# Fitting a helical minibinder to CheW

A helix that lies against β-strands faces a mixed chemical problem. It must cover nonpolar side chains without stranding the polar groups beside them, and because its own backbone is largely occupied with internal hydrogen bonds, its side chains must do both jobs. Here the strands belong to the chemotaxis protein CheW, and the helix to a 75-residue minibinder. Nothing is measured: all structures and all effects on binding are a model's predictions.

Target sequence: MITRQKTPYLIFAIDDRKLAIELEVVEQVFSAVEITPLEGAPETILGLINVHGAIIVVLNVRKKLDLHQRSIELSDQIIMVNVDDRQLGLLVDDVVEVLQTDPQQFEAMVVPDETPSKPSQARQGFESDNTPIELYDLRNFLSEEEEKQLRQALQTAYKNL

Starting binder: MEELVREIDREASEMERQGDRVTADQMIRLGDNVERLSQYIHDNGLEGDEDIMLLLREFQVRFQILLIRFVEANQ

Computed backbone of the complex, before any changes:
């Protein structure tokens, strides 16, 4: 038996971009379901879903990447992740595959970006079958103000139950 | 792991019943891998190993991806 020396990543797609997150943070992947809008939430939040009784906040990944917004489609998918003991949903166009890759192959890269307004982050990525794959960083995805807005919106939603 | 193998076998049978031989073959191979992992864990006393838990997570996610694709192909 050959012991693997690579780390598994979940590969997903948004428009013509492919992105990766460490599989370790991924809890589930499933077809998109109706997302209940959360009144008062920041624009980086699409709303809420119910997964077996757990209320999960769904991130607007398109907004975080400064991509064009569009309506949810039946073919969209949700990646449920757990980061710093917080469950979140990511709405993406397609979940592609799990790849094993050596983290040492990540390099600083110039990623094609339709509206590159924030050159402040060194993007990391790797190439698989001549396709660039960006590493997506889930840490600190909401600002302190967005966290406050989200918390207040959730409190209001629970009061109306 | 026995629950995951049972789910995989059930879905592979359904895929065969619906005539999706390609997806069924992929699901069968996944089930074989999960069974081999179970034997490896037993033979080496690796219950509760963190690397094994991650590998199990990988197989669960691969199962979920195949299931999504099967459902989409039959819409």
């Amino acid at each position: 038996m050959i012991t693997r020396q690579k780390t598994p990543y979940l590969i997903f797609a948004i428009d013509d971009r492919k992105l990766a997150i460490e599989l370790e943070v991924v809890e589930q992947v499933f077809s998109a379901v109706e997302i209940t809008p959360l009144e008062g939430a920041p624009e980086t939040i699409l709303g809420l879903i119910n997964v077996h009784g757990a209320i999960i906040v769904v991130l607007n990944v398109r907004k975080k990447l400064d991509l064009h917004q569009r309506s949810i489609e039946l073919s969209d998918q949700i990646i449920m992740v757990n980061v710093d003991d917080r469950q979140l949903g990511l709405l993406v166009d397609d979940v592609v595959e799990v790849l094993q890759t050596d983290p040492q192959q990540f390099e600083a890269m110039v990623v094609p970006d339709e509206t590159p307004s924030k050159p402040s982050q060194a993007r990391q990525g790797f190439e698989s079958d001549n396709t660039p794959i960006e590493l997506y960083d889930l840490r600190n995805f909401l600002s302190e103000e967005e966290e406050k807005q989200l918390r207040q919106a959730l409190q209001t939603a629970y009061k109306n139950l | 792991m026995e629950e995951l193998v049972r789910e995989i076998d059930r879905e592979a049978s359904e895929m065969e019943r619906q005539g999706d031989r390609v997806t069924a073959d992929q699901m069968i191979r996944l089930g074989d891998n999960v069974e081999r992992l179970s034997q490896y864990i037993h033979d080496n006393g690796l219950e509760g190993d963190e690397d094994i838990m991650l590998l199990l997570r990988e197989f669960q996610v691969r199962f979920q991806i195949l299931l999504i694709r099967f459902v989409e192909a039959n819409q």

The binder meets CheW with its third helix. Each design makes substitutions in the incumbent, the best binder so far, and is compared with it.

## Glu58 to Tyr and Ile68 to Tyr

With these two tyrosines, the design ranks far worse than the starting binder. Originally, Glu58 lies against CheW Leu23 and Val98 and hydrogen-bonds to its Gln100, while Ile68 covers CheW Val29, Phe30 and Gln77. The variant cannot be placed reliably, and neither substitution can be blamed separately.

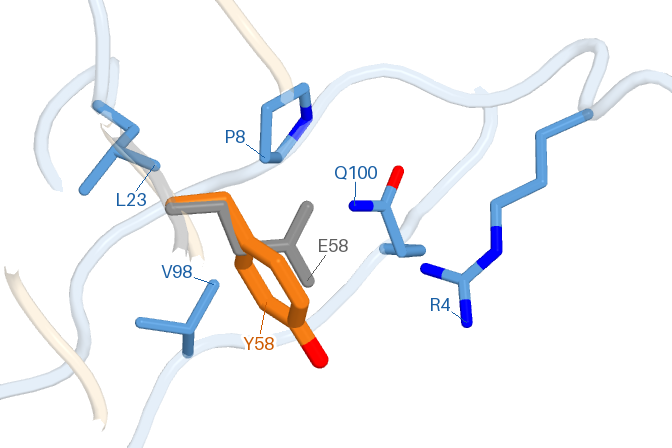
Glu58 to Tyr, overlaid on the earlier pose, with the old side chain gray, the new one orange, and CheW residues including Leu23, Val98 and Gln100 blue. Throughout, dashed lines are the polar contacts of just the one model drawn; the text follows the consensus of the predictions, so the two can differ.

## Glu58 to Asp and Val61 to Arg

This pair also ranks far worse, and its position on CheW is uncertain. Val61 ordinarily shares the target's Leu23 and Val98 with Glu58. A long, charged arginine may suit that nonpolar patch poorly, and aspartate may fall short of CheW Gln100.

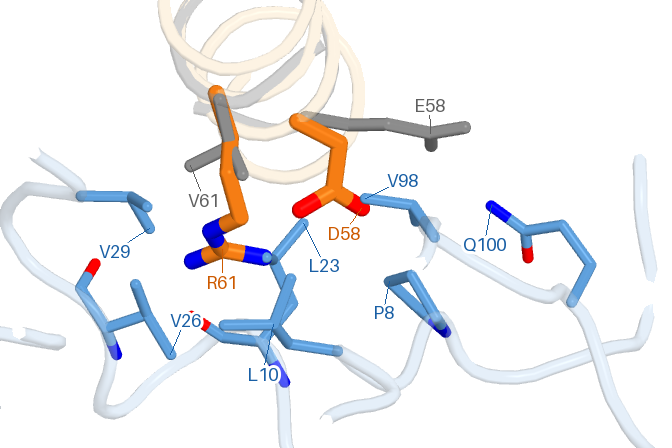
Glu58 to Asp and Val61 to Arg, overlaid on the earlier pose near CheW Leu23, Val98 and Gln100.

## Leu54 to Asn, Glu58 to Tyr and Arg62 to Tyr

Together these substitutions rank far worse. In the incumbent, Leu54 rests on CheW Pro8 and Glu24, and Arg62 hydrogen-bonds to the backbone of CheW Val98. Asparagine offers less nonpolar surface and tyrosine lacks arginine's flexible reach, but no dependable structure shows which matters.

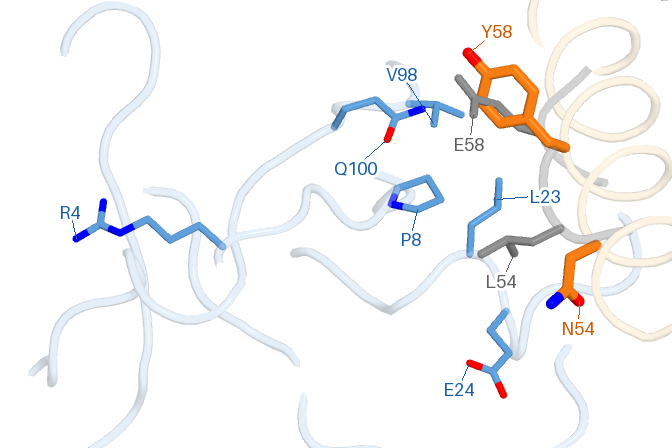
Glu58 to Tyr and Leu54 to Asn near CheW Pro8, Leu23, Glu24 and Val98.

## Glu72 to Gln

Glutamine at position 72 ranks better, and this design becomes the incumbent. The glutamate hydrogen-bonds to CheW Gln77, whereas the glutamine only grazes that residue and CheW Ser75. The contacts do not explain the gain, though removing a negative charge may help.

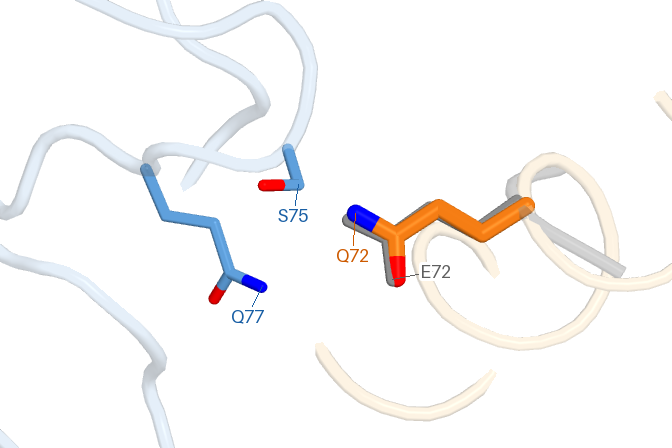
Glu72 to Gln beside CheW Ser75 and Gln77.

## Leu54 to Ala, Arg62 to Phe and Gln64 to Arg

The resulting design ranks far worse and has no trustworthy placement. The incumbent's Gln64 lies against CheW Gln28 and hydrogen-bonds to the backbone of its Val29. Arginine may disturb that fit, while alanine shrinks position 54 and the phenylalanine ring cannot donate a hydrogen bond.

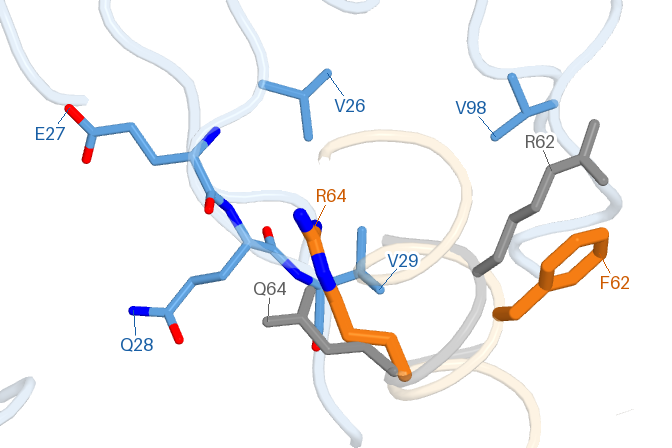
Gln64 to Arg and Arg62 to Phe, overlaid on the earlier pose near CheW Gln28, Val29 and Val98.

## Leu54 to Trp and Gln64 to Asn

Against the incumbent, this combination ranks far worse. Trp54 keeps leucine's contact with CheW Glu24 but loses the target's Pro8. Asn64 preserves the backbone hydrogen bond to CheW Val29, and packs there instead of on CheW Gln28. Either change in packing could be costly.

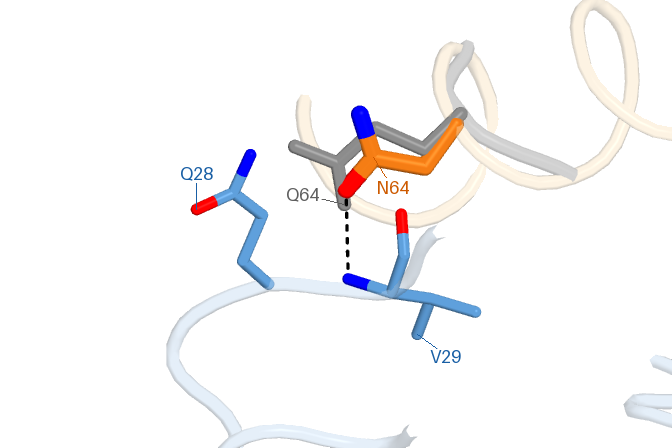
Gln64 to Asn beside CheW Gln28 and Val29.

## Val61 to Tyr and Gln64 to Leu

These two substitutions rank far worse, leaving the arrangement of the complex in doubt. Tyrosine may be too large where Val61 meets CheW Leu23, and a leucine side chain cannot reproduce the hydrogen bond from Gln64 to CheW Val29.

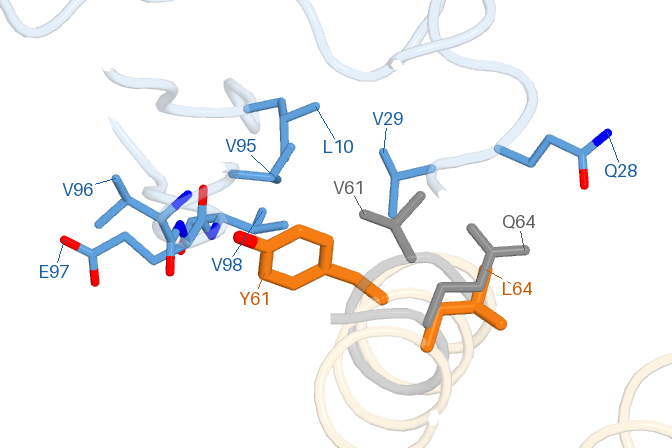
Val61 to Tyr and Gln64 to Leu, overlaid on the earlier pose near CheW Gln28, Val29 and Val98.

## Ile41 to Val, Arg57 to Lys and Gln64 to Trp

The design ranks better, and all three substitutions carry forward. Arg57 contacts CheW Leu23 and hydrogen-bonds to the backbone of CheW Val26. Lysine keeps both interactions, adding packing on that valine and a backbone hydrogen bond to CheW Glu24. Trp64 trades glutamine's hydrogen bond for broad contact with CheW Glu27, Gln28 and Val29, and Val61 regains contact with CheW Val98. Position 41, in the second helix, has no persistent target contact before or after. The interface substitutions are the likelier contributors, but none is isolated.

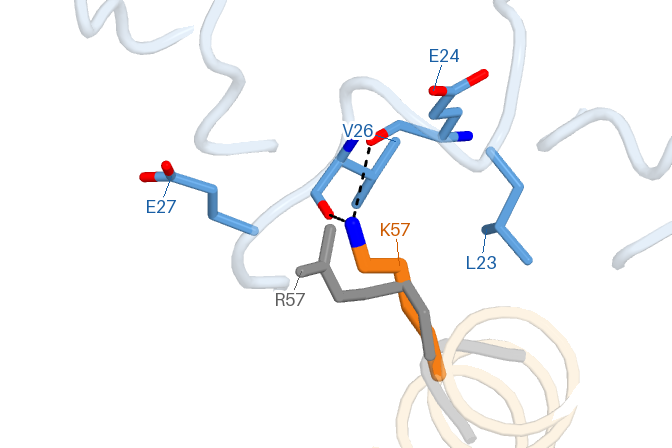
Arg57 to Lys beside CheW Leu23, Glu24 and Val26.

## Leu67 to Ala

Alanine at position 67 ranks about the same, so the incumbent stays. Neither side chain consistently reaches CheW, which may explain the indifference. Arg62 loses its backbone hydrogen bond to CheW Val98 at no evident cost.

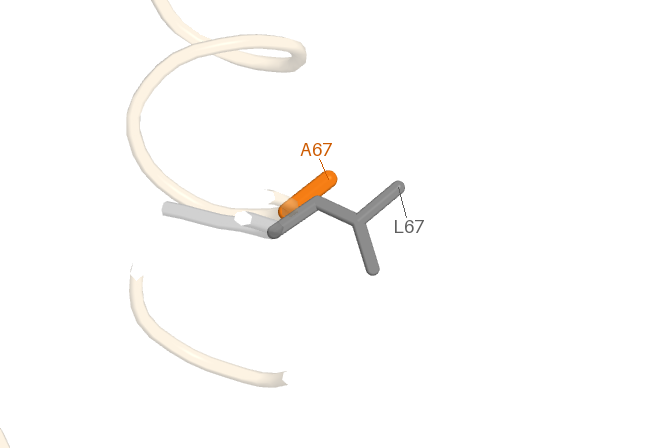
Leu67 to Ala, with no CheW residue near enough to draw.

## Leu54 to Tyr and Arg62 to Pro

This pairing ranks far worse and yields no reliable complex. It replaces the leucine that covers CheW Pro8, Leu23 and Glu24, along with the arginine on CheW Val98. Proline, lacking a backbone amide hydrogen, may also distort the helix.

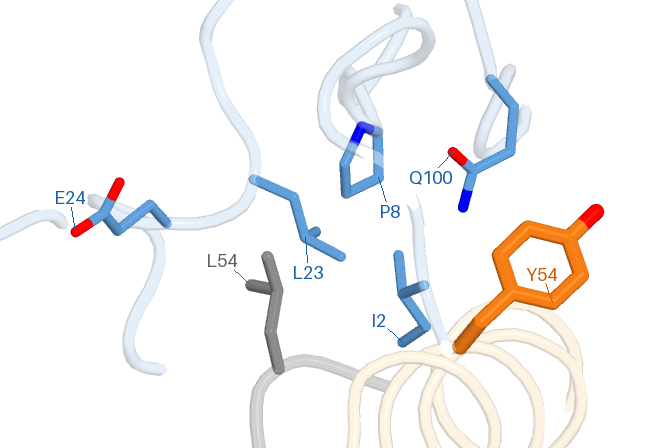
Leu54 to Tyr, overlaid on the earlier pose near CheW Pro8, Leu23 and Glu24.

## Arg62 to Gln, Trp64 to Phe and Arg69 to Lys

With these three changes the binder ranks far worse, and its placement is unresolved. The incumbent's Arg62 and Arg69 hydrogen-bond to the backbone of CheW Val98 and Val96, respectively. Shorter side chains may miss those partners, and phenylalanine offers less surface than tryptophan.

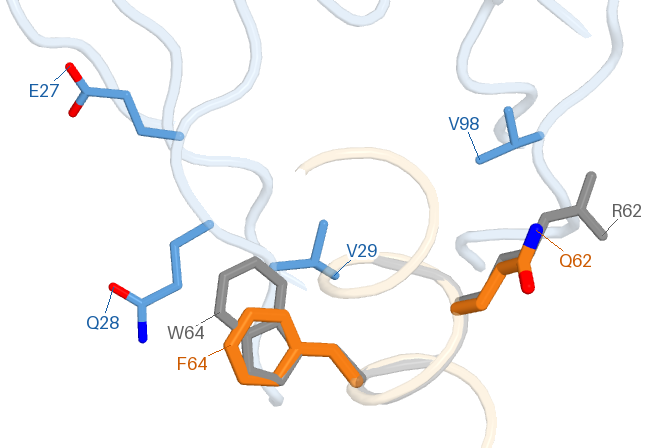
Trp64 to Phe and Arg62 to Gln near CheW Glu27, Gln28, Val29 and Val98.

## Asp51 to Tyr, Lys57 to Thr and Trp64 to Leu

The trio ranks far worse. Thr57 still meets CheW Leu23 but loses lysine's backbone hydrogen bonds, plausibly for lack of reach. Leu64 only brushes CheW Gln28 and Val29, and position 51 shifts a faint contact from CheW Ile2 to Thr3. The binder's Arg62 and Gln72 also lose their bonds to the target backbone.

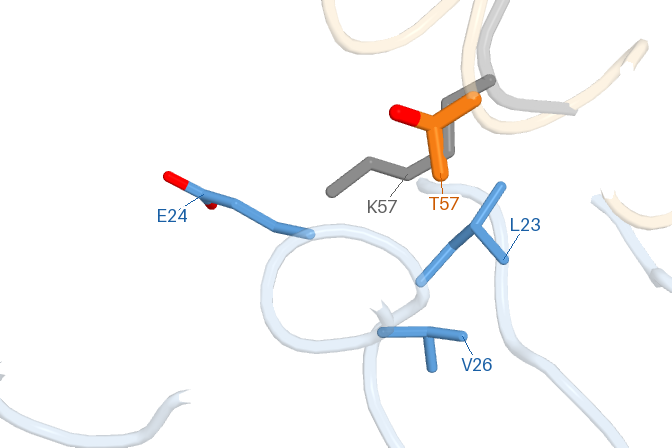
Lys57 to Thr beside CheW Leu23, Glu24 and Val26.

## Gln72 to Lys

Lysine at position 72 ranks worse. Like glutamine, it lies against CheW Ser75 and hydrogen-bonds to its backbone. Arg62 loses its bond to CheW Val98, but that also happens harmlessly with Leu67 to Ala. Since glutamine outranks both glutamate and lysine, the position may prefer a neutral side chain.

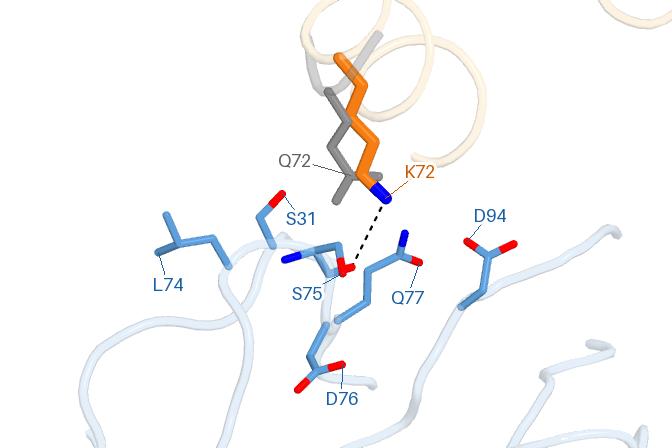
Gln72 to Lys near CheW Ser75, Asp76 and Gln77.

## Glu58 to Tyr and Trp64 to Gly

This pair ranks better and gives the new incumbent. Tyr58 retains glutamate's contacts with CheW Leu23 and Val98 and its hydrogen bond to CheW Gln100, and also reaches the target's Ile2. Gly64 merely skims CheW Val29, and Arg62 and Gln72 lose their bonds to the target backbone.

Tyrosine plausibly outweighs these losses by bringing a ring to a nonpolar patch while remaining able to hydrogen-bond. If so, the earlier Tyr58 designs suffer from their accompanying substitutions or their different background.

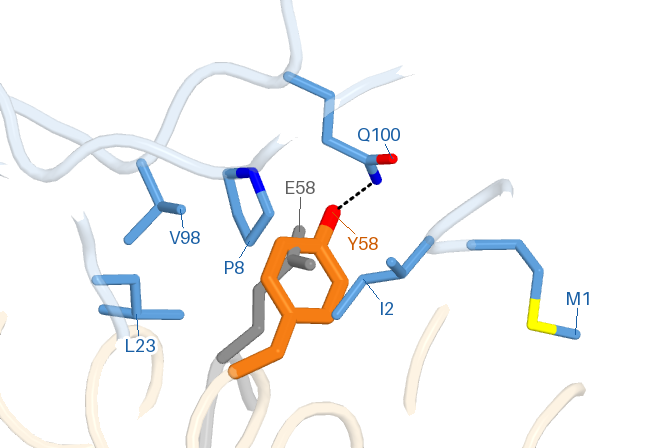
Glu58 to Tyr among CheW Ile2, Leu23, Val98 and Gln100.

## Asp9 to Ser, Arg62 to Gly and Ile65 to Val

Here the design ranks far worse. Ile65 sits against CheW Val95, Val96 and Glu97, whereas valine makes only glancing contacts. Gly62 scarcely reaches CheW Val98, Ser9 loses a faint touch on CheW Met1, and Tyr58 gives up CheW Ile2 and its hydrogen bond to CheW Gln100. Thinner packing along the strand is a likely cause, perhaps compounded by another helix-loosening glycine.

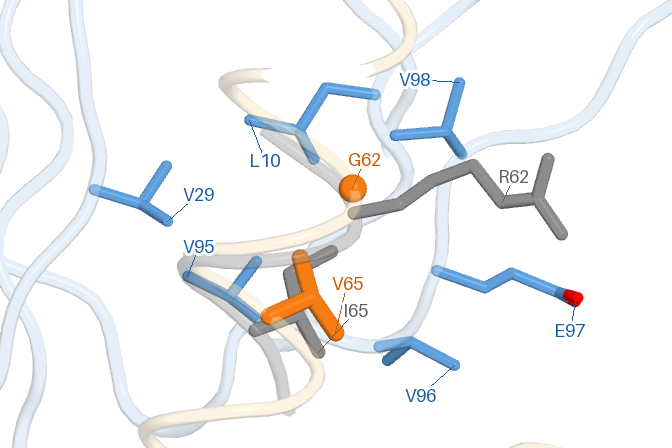
Ile65 to Val and Arg62 to Gly beside CheW Val95 through Val98.

## Val5 to Thr, Arg62 to Gln and Ile65 to Thr

These substitutions rank far worse, and the binder cannot be positioned with confidence. Val5 ordinarily contacts CheW Met1, while Arg62 and Ile65 cover the target's Val95 to Val98 stretch. A small, polar threonine may serve that strand poorly, though its effect cannot be separated.

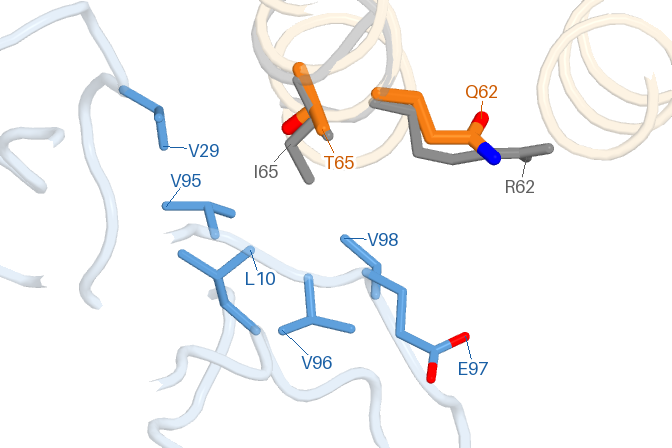
Ile65 to Thr and Arg62 to Gln beside CheW Val95 through Val98.

## Gly64 to Gln and Leu67 to Ala

The combination ranks better, and both substitutions are kept. Where glycine hardly meets the target, Gln64 again lies on CheW Gln28 and hydrogen-bonds to the backbone of its Val29. Tyr58 gains packing on CheW Gln100, and Arg69 gains a salt bridge to CheW Asp94 and a backbone hydrogen bond to CheW Val95. Ala67 makes no lasting target contact and has little effect alone in an earlier background, so glutamine is the likelier cause.

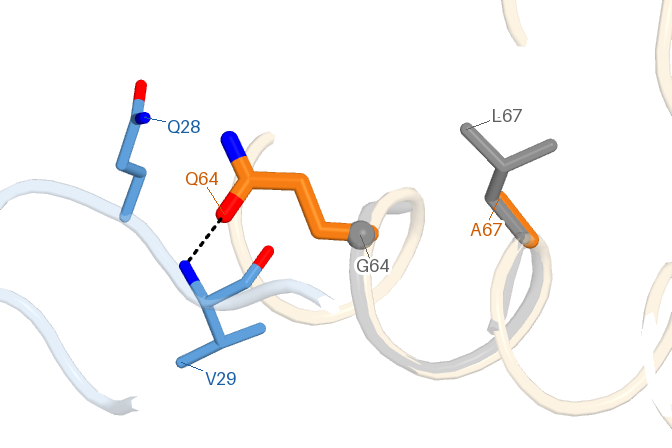
Gly64 to Gln and Leu67 to Ala, with CheW Gln28 and Val29.

## The resulting binder

This last design is the best overall and ranks far better than the start, with a confidently predicted interface. It carries Ile41 to Val, Arg57 to Lys, Glu58 to Tyr, Leu67 to Ala and Glu72 to Gln.

Final sequence: MEELVREIDREASEMERQGDRVTADQMIRLGDNVERLSQYVHDNGLEGDEDIMLLLKYFQVRFQILAIRFVQANQ

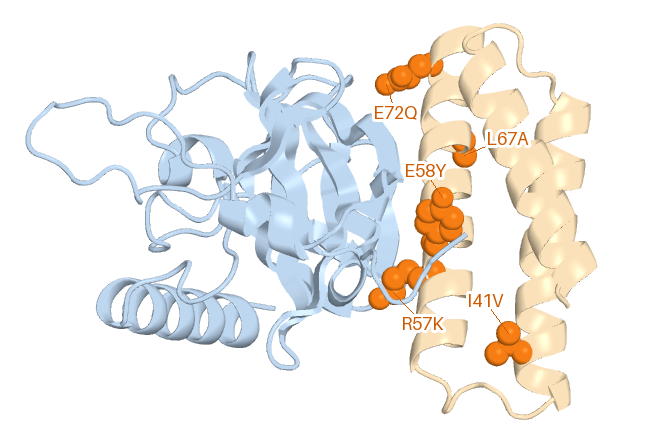
The final complex, with CheW pale blue, the binder pale orange, and side chains that differ from the start as orange spheres.

## What CheW asks of a binder

The predictions favor a largely nonpolar stripe along the third helix: Leu54 on CheW Pro8 and Leu23, an aromatic Tyr58 and a compact Val61 on CheW Leu23 and Val98, Ile65 on CheW Val95 and Glu97, and Ile68 on CheW Val29 and Phe30.

Beside that stripe they favor long polar side chains. Lys57, Gln64 and Arg69 reach the target backbone, Arg69 also pairs with CheW Asp94, and Arg62 lies over CheW Val98. Position 64 admits varied side chains in suitable company, while position 72 does best with neutral glutamine among those tried.

Designs rank worse when they replace Leu54 or Arg62, enlarge Val61 or Ile68, or put a short side chain at 57 or 65. Each of these cautions comes from combined substitutions, so it marks a predicted risk whose individual cost is unknown.